# Mutating a nanobody against a Limnospira HEAT repeat domain-containing protein

Target, possibly one domain of the full protein: MMKDKCIDELIDILETTTDERTRRRAAENLGQIGKGNKTAISALVNLLETTTDKSTRIQAAENLGQIHPELGREWLAHPFTLTKPSDSAVY

Starting nanobody: EVQLVESGGGLVQAGGSLRLFCAASGFEFELYSMAWLRQAPGKRREWVALILVSGNTDYADSVKDRFTISRDNAKNTVSLQMNSLKPEDTAIYFCARIIGNKVTLWGQGTQVTVSS

Predicted structure:
């Protein structure tokens, strides 16, 4: 209830802010309170899939690992790769 | 077991339509981006369409405006609607689970054959 409202507010910040420091702080807070919450996990994955900022991508992958360790590890293995497959990505 | 199973392939006349389905099991489907790729005879496998966790989509130029990828997280499915099919679309179509630009799980593929 209170945690769910905070998660929703943090997700809204991720989606609307133009300031990368604010975005990273929201991601960090999601990592603190989002354990077991699929909406928080999905929001961090969405951030990983859309951000062009290297620091934000690394931070988001680390915070994802706090709330979903396996998925966080997979993203940290490829923190600088855009989500769109390249012509050769399938190999 | 962790798997992707494609269906809906077949033989269709040029100009026709087909809808492919991919059923996912054994993993938290809603947390992964999904893609369709295809491999024509004698060619390398190429990406066709991508759908992100957000629901945002992207397409190869060759299929843009003709193909539509969609997902249903409640049913753990991803679909590919293929309209205005051409003989050049003949291929084995694969469903794929994506992390970044990397395929982390492949389906077995379903054959699509477009005759003139």
């Amino acid at each position: 209830m209170m945690k769910d409202k905070c998660i929703d507010e943090l997700i809204d910040i991720l989606e609307t802010t133009t300031d990368e420091r604010t975005r990273r702080r929201a991601a960090e807070n999601l990592g603190q309170i989002g354990k077991g919450n699929k909406t928080a996990i999905s929001a961090l994955v969405n951030l990983l899939e859309t951000t062009t900022d290297k620091s934000t991508r690394i931070q988001a992958a680390e915070n994802l690992g706090q709330i979903h360790p396996e998925l966080g590890r997979e993203w940290l293995a490829h923190p600088f790769t855009l989500t769109k497959p390249s012509d050769s990505a399938v190999y | 077991e962790v798997q992707l199973v494609e269906s809906g392939g077949g033989l269709v006349q040029a100009g026709g339509s087909l809808r492919l389905f991919c059923a996912a099991s054994g993993f938290e489907f809603e947390l992964y981006s999904m893609a369709w790729l295809r491999q024509a005879p004698g060619k390398r496998r190429e990406w066709v369409a991508l759908i992100l966790v957000s629901g945002n989509t992207d397409y190869a130029d060759s299929v843009k405006d003709r193909f539509t990828i969609s997902r249903d997280n409640a049913k753990n499915t991803v679909s590919l609607q293929m309209n205005s099919l051409k003989p050049e679309d003949t291929a084995i179509y694969f469903c794929a689970r994506i992390i970044g630009n990397k395929v982390t799980l492949w389906g077995q593929g379903t054959q699509v054959t477009v005759s003139s």

The site combined a helical face of the target, including Ile41, Glu49, Leu71, Glu74 and Trp75, with a loop running from His78 to Tyr91. The complexes were all modelled, so every binding outcome is a prediction rather than a measurement.

Numbering is sequential along each chain, not by an antibody scheme. All mutations were in the nanobody: positions 31–33 in CDR1, 52–59 in CDR2 and 98–102 in CDR3. Each variant was built on and compared with the template, the best design up to that point.

## Leucine 31 to asparagine, aspartate 58 to serine, asparagine 101 to histidine

Predicted binding was weaker. Leu31 had rested against the target's Ile41, Ser42 and Leu71, whereas asparagine kept only Leu71. Positions 58 and 101 kept their contacts, so lost hydrophobic contact at 31 was the likeliest cause.

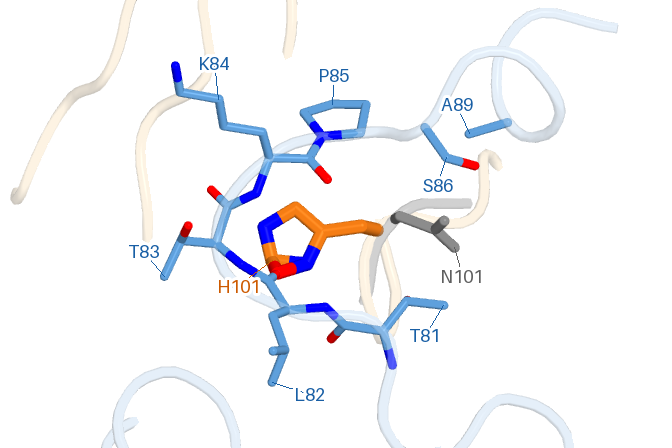
Asparagine 101 to histidine near Thr81 and Pro85, with the old side chain gray, the new one orange and target residues blue. Throughout, dashed lines are the polar contacts of just the one model drawn; the text counts only contacts that most of the models share.

## Leucine 31 to aspartate, serine 54 to proline

The modelled interaction got much weaker, and the nanobody could not be placed reliably. Aspartate may have brought a charge to the target's hydrophobic Ile41 and Leu71, while proline could have strained CDR2.

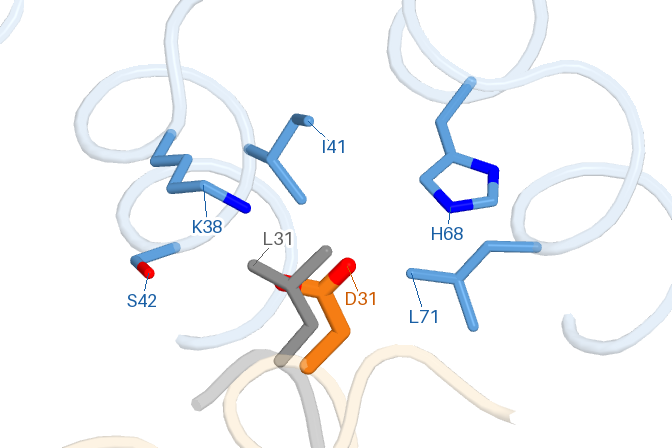
Leucine 31 to aspartate, with target Ile41, Ser42 and Leu71.

## Serine 33 to glutamate, aspartate 58 to serine, isoleucine 98 to valine

Predicted binding hardly changed. Position 33 traded its hydrogen bond to target Glu49 for contact with both Glu49 and Trp75. That put like charges together, perhaps offset by a new backbone hydrogen bond from the nanobody's Ser54 to Glu49.

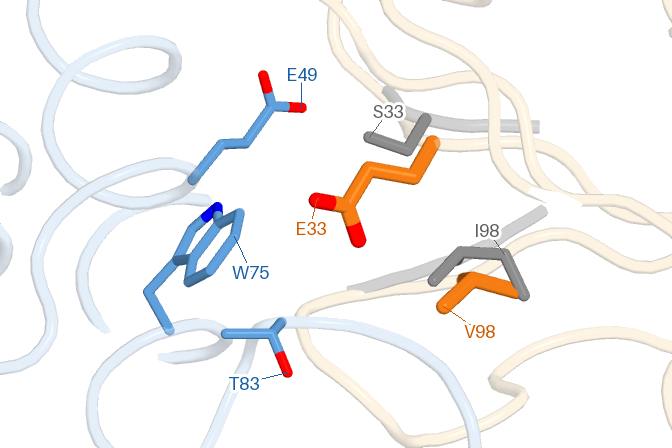
Serine 33 to glutamate and isoleucine 98 to valine, with target Glu49, Trp75 and Thr83.

## Serine 33 to asparagine, leucine 52 to lysine, isoleucine 99 to arginine

This variant had far weaker predicted binding and no dependable docked structure. Ser33 and Leu52 had met target Glu49, and Ile99 had lain against Glu74 and Trp75. Adding positive charge near those glutamates might look attractive, but it also removed two hydrophobic side chains.

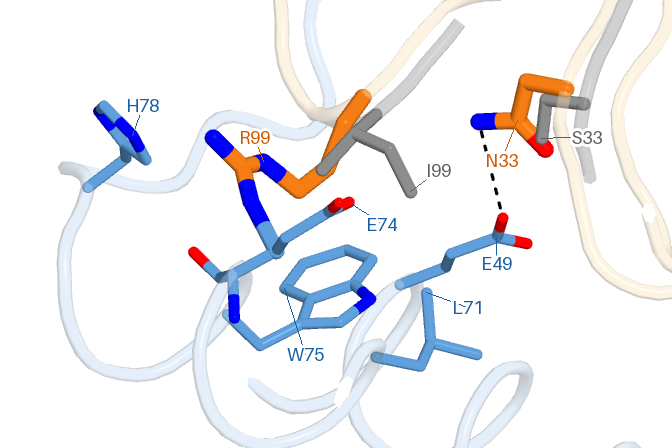
Isoleucine 99 to arginine and serine 33 to asparagine, with target Glu49, Glu74 and Trp75.

## Glycine 100 to phenylalanine, asparagine 101 to leucine

Predicted binding became much weaker, leaving the complex too uncertain to interpret. Gly100 had grazed target Trp75 and Thr83, and Asn101 had contacted Thr81. Two adjacent hydrophobic replacements may have disturbed CDR3.

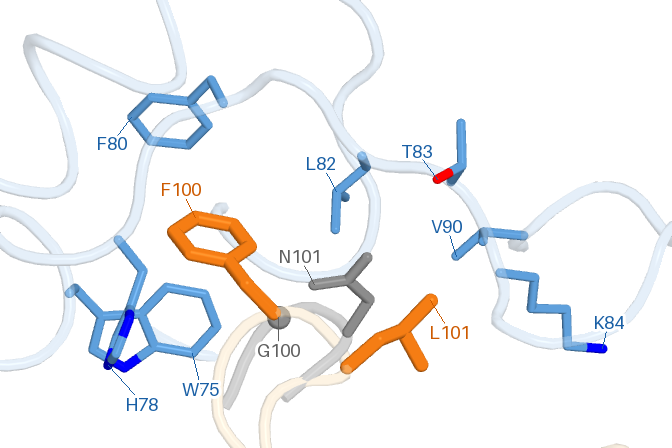
Glycine 100 to phenylalanine and asparagine 101 to leucine, with target Trp75, Phe80 and Thr83.

## Asparagine 101 to aspartate

The modelled interaction stayed about the same. Firm contact with target Thr81 gave way to glancing contacts with Thr81, Leu82, Ser86 and Ala89, suggesting room for a small polar residue, charged or not.

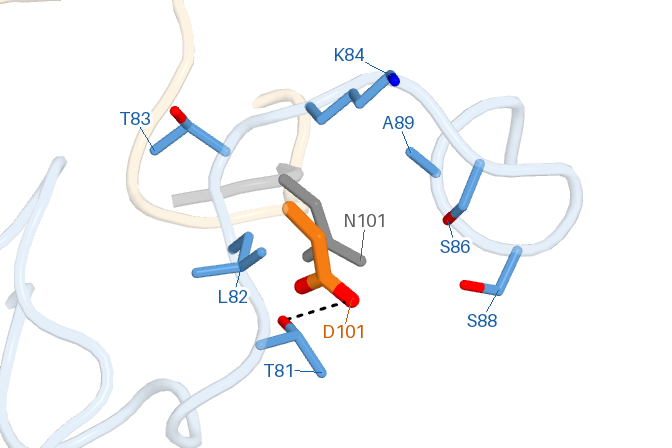
Asparagine 101 to aspartate, with target Thr81, Leu82, Ser86 and Ala89.

## Leucine 31 to phenylalanine, aspartate 58 to glutamine

Predicted binding was stronger, and this became the template. The ring kept target Ile41 and Leu71, gave up Ser42 and reached Lys38 and His68, while Gln58 only brushed the target's loop. The nanobody's Tyr32 also gained contact with target Glu74, and its Arg97 formed a salt bridge there. Broader coverage plausibly helped, though neither mutation was tested alone.

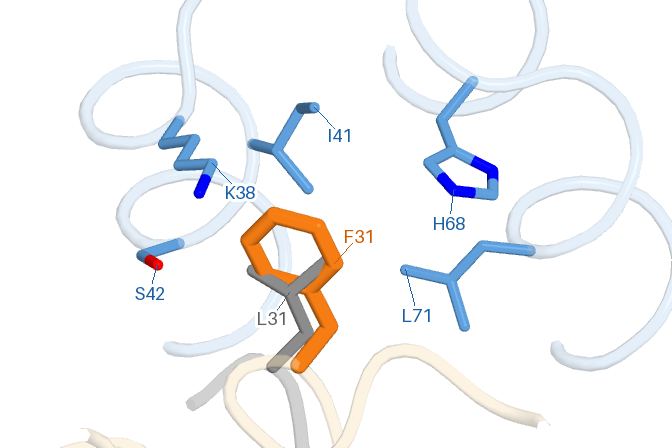
Leucine 31 to phenylalanine, with target Lys38, Ile41, His68 and Leu71.

## Serine 54 to leucine

The modelled interaction got stronger, so Leu54 joined the template. Serine had only skimmed target Asn46 and Glu49. Leucine settled against Asn46, as did the neighboring Val53, probably covering more of that helix.

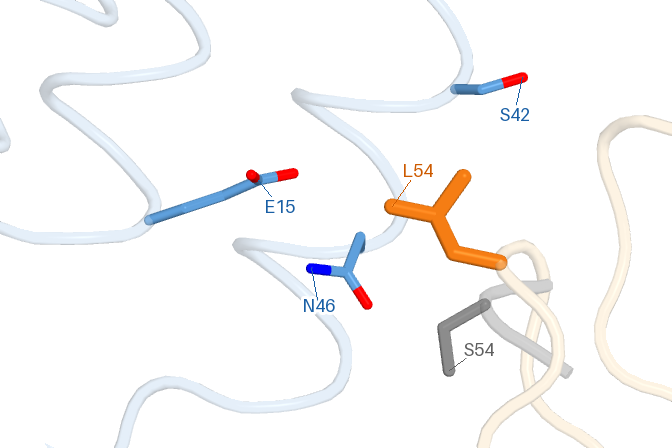
Serine 54 to leucine, with target Ser42 and Asn46.

## Phenylalanine 31 to isoleucine, serine 33 to arginine, glutamine 58 to methionine

Much weaker predicted binding followed, with no trustworthy placement. The mutations replaced the CDR1 ring, a hydrogen-bond partner of target Glu49 and a contact with target Pro85. Arginine may have been too long for serine's space, but the cause remained unresolved.

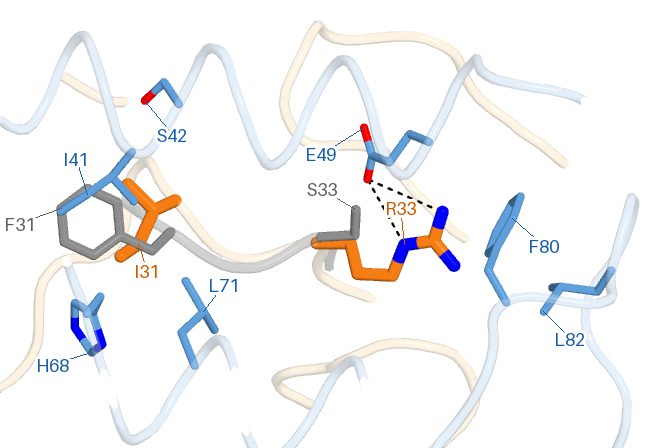
Phenylalanine 31 to isoleucine and serine 33 to arginine, with target Ile41, Glu49 and Leu71.

## Glycine 100 to asparagine

Predicted binding was essentially unchanged. Where glycine had made little contact, asparagine lay against target Trp75 and Phe80 and hydrogen-bonded to Arg57 and the backbone of His78 and Pro79. The nanobody's Lys102 and Trp106 lost contacts, possibly cancelling the gain.

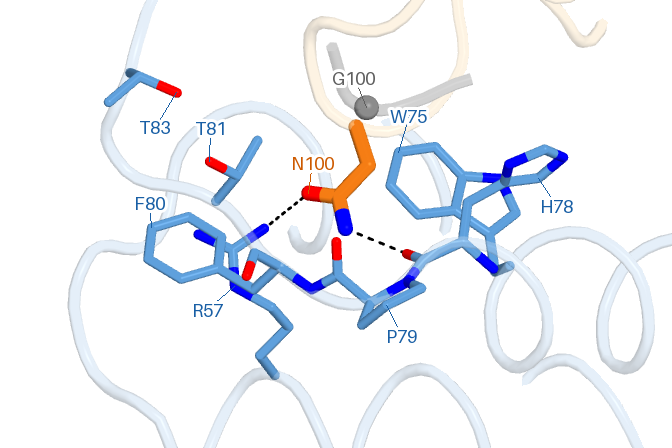
Glycine 100 to asparagine, with target Arg57, Trp75, His78 and Pro79.

## Phenylalanine 31 to leucine, lysine 102 to threonine

There was little change in predicted binding. Leucine gave up target Lys38 and His68 but held Ile41 and Leu71, and threonine met His78 as lysine had. The hydrophobic pair thus seemed to matter more than the ring's extra reach.

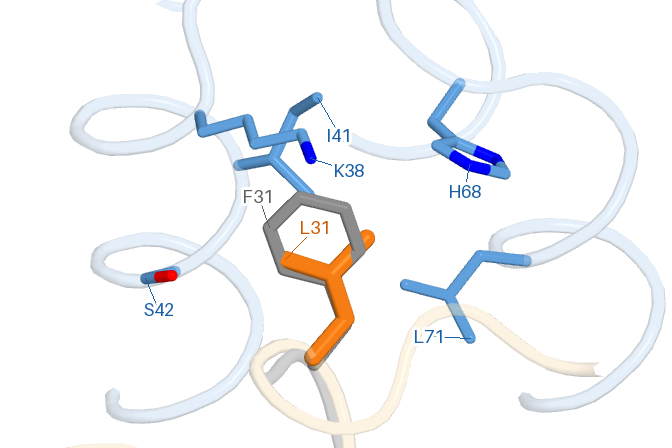
Phenylalanine 31 to leucine, with target Lys38, Ile41, His68 and Leu71.

## Glycine 100 to asparagine, lysine 102 to arginine

The modelled interaction held steady. Asn100 again hydrogen-bonded to target Arg57 and the loop backbone, while Arg102 kept His78 and added Pro79. New hydrogen bonds can merely replace bonds to water, which might explain this.

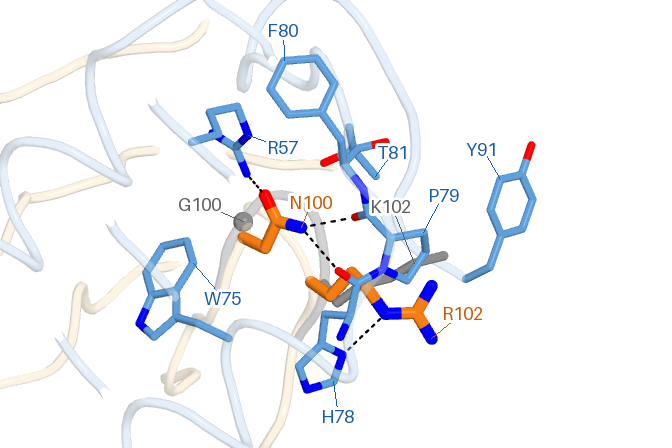
Glycine 100 to asparagine and lysine 102 to arginine, with target Arg57, His78 and Pro79.

## Leucine 54 to glutamate

Predicted binding weakened. Glutamate still reached target Asn46, but the nanobody's Val53 lost that contact and its Leu37 lost target Val90. Nonpolar bulk apparently suited this spot better than a negative charge.

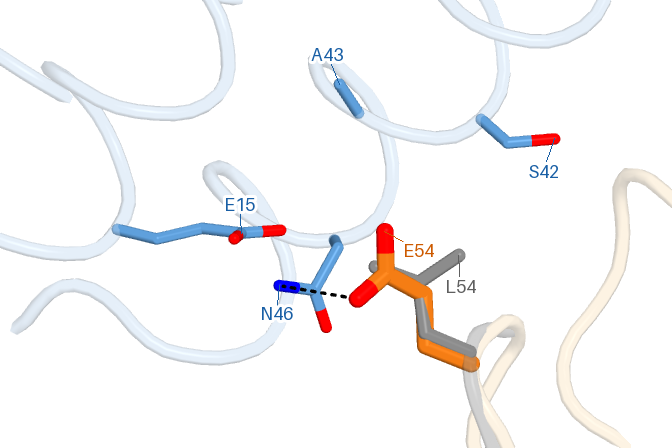
Leucine 54 to glutamate, with target Glu15, Ser42 and Asn46.

## Leucine 52 to arginine, glycine 100 to tyrosine

This pair left predicted binding about level. Arg52 turned a simple contact with target Glu49 into a salt bridge, and Tyr100 spread across Leu48, Arg57, Trp75 and the loop. However, the nanobody shifted, and its Val53 lost its hold on Glu49 and Asn46, perhaps offsetting those gains.

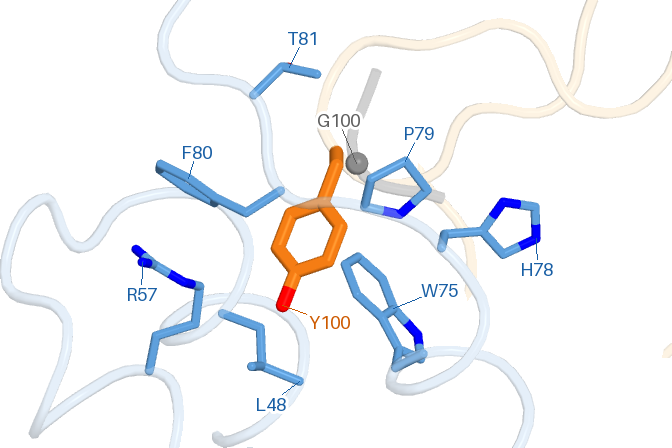
Glycine 100 to tyrosine, with target Leu48, Arg57, Trp75 and Phe80.

## Tyrosine 59 to glutamate, isoleucine 99 to serine

The modelled interaction became far weaker. Position 59 had no steady target contact before or after. Ser99 hydrogen-bonded to target Glu74 but lost isoleucine's close fit against Glu74 and Trp75, making it the likelier cause.

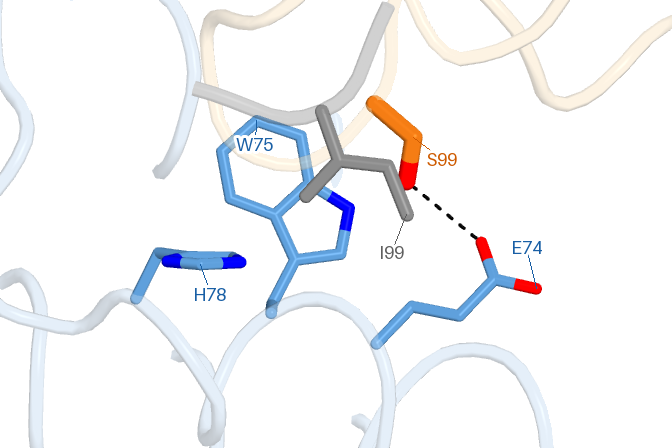
Isoleucine 99 to serine, with target Glu74, Trp75 and His78.

## Isoleucine 99 to alanine

Predicted binding was much weaker from this single mutation. Alanine scarcely reached target Glu74 and Trp75, suggesting that being nonpolar was not enough and that isoleucine's bulk was needed to fill the space.

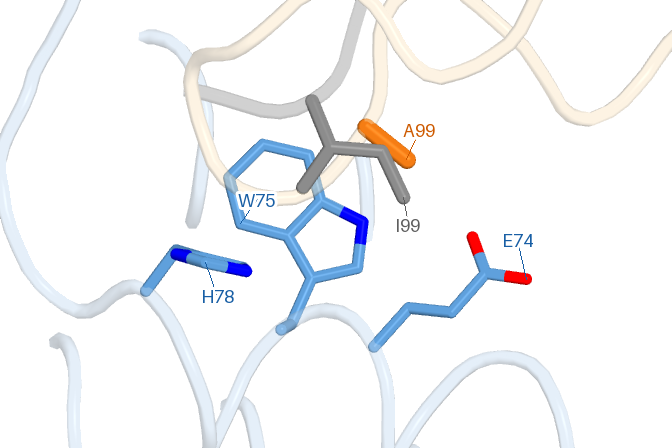
Isoleucine 99 to alanine, with target Glu74, Trp75 and His78.

## Leucine 52 to glutamate, isoleucine 98 to threonine, glycine 100 to asparagine

The modelled interaction got stronger, and all three mutations entered the template. Glu52 stayed against target Glu49 despite their like charges, and position 98 still had no steady contact. Asn100 met target Trp75 and hydrogen-bonded to the Pro79 backbone.

The framework also changed its grip: Leu37 moved from target Val90 to Tyr91, Arg44 reached Val90, and Arg45 formed a backbone hydrogen bond with Tyr91. That may have helped, but no single mutation could be credited, and Asn100 alone had made little difference.

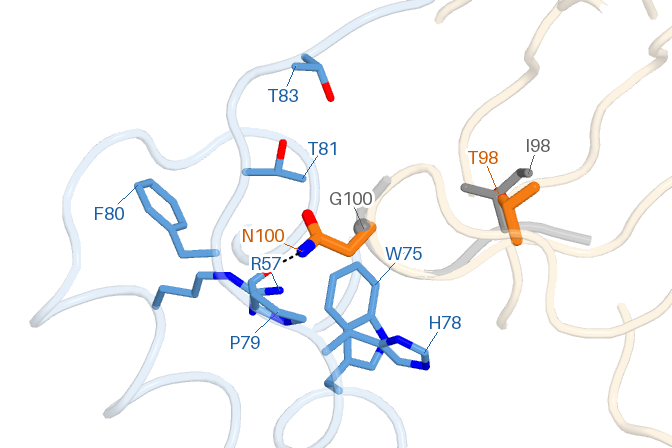
Glycine 100 to asparagine and isoleucine 98 to threonine, with target Trp75, Pro79 and Thr83.

## Tyrosine 32 to arginine, serine 33 to glutamine

Weaker predicted binding resulted. Tyr32 had covered target Leu71 and Glu74 and hydrogen-bonded to the latter, while arginine offered only a salt bridge to Glu74. Gln33 lost serine's hydrogen bond to target Glu49, and framework backbone bonds to target Ala89 and Tyr91 disappeared. The salt bridge apparently could not repay these losses.

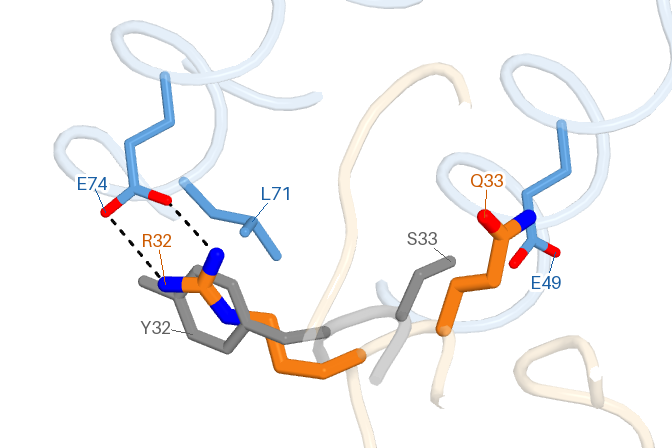
Tyrosine 32 to arginine and serine 33 to glutamine, with target Glu49, Leu71 and Glu74.

## Valine 53 to threonine, asparagine 101 to valine

Predicted binding was weaker than the template's. Thr53 added a hydrogen bond to target Glu49 but lost valine's contacts with Ser42 and Val45. Val101 exchanged a hydrogen bond to the target's Thr83 backbone for contact with Pro85. Either trade could have been responsible.

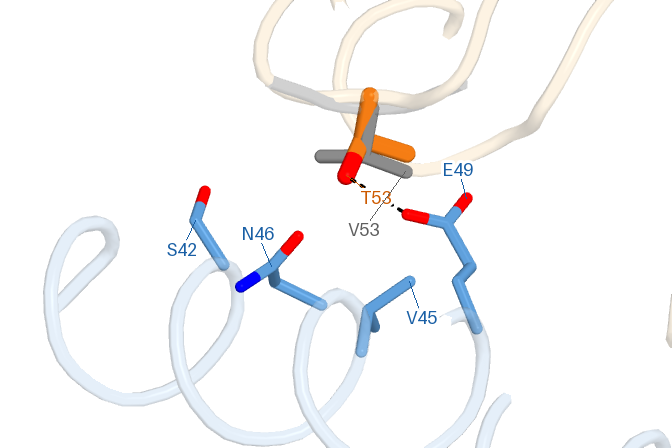
Valine 53 to threonine, with target Ser42, Val45 and Glu49.

## The final design and what the target wants

The best design overall was: EVQLVESGGGLVQAGGSLRLFCAASGFEFEFYSMAWLRQAPGKRREWVALIEVLGNTQYADSVKDRFTISRDNAKNTVSLQMNSLKPEDTAIYFCARTINNKVTLWGQGTQVTVSS

It carried Phe31, Glu52, Leu54, Gln58, Thr98 and Asn100. Its predicted binding was far stronger than the starting nanobody's, and its interface was modelled with confidence.

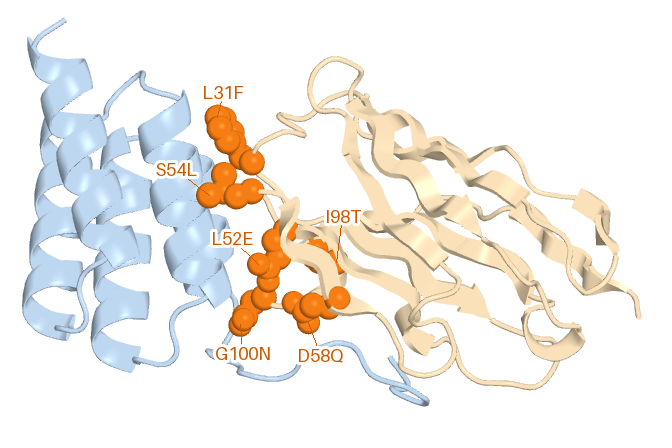
The final complex, with the target pale blue, the nanobody pale orange and side chains that differ from the start as orange spheres.

The predictions favored hydrophobic side chains against the target's helices. Single mutations gave the clearest evidence, supporting isoleucine at 99 against Glu74 and Trp75, and leucine at 54 against Asn46. Combined mutations pointed to phenylalanine or leucine at 31 over Ile41 and Leu71, and to keeping Tyr32, Val53 and a small polar residue at 101. Nanobody positions 100 and 102 were more permissive, and the final framework held the target's tail from Ala89 to Tyr91.

The predictions argued against shrinking position 99, putting a polar residue at 31 or placing an acid at 54. They also gave little support to simple charge matching: variants with new salt bridges from positions 32 or 52 brought no improvement, while the best design had a glutamate beside target Glu49.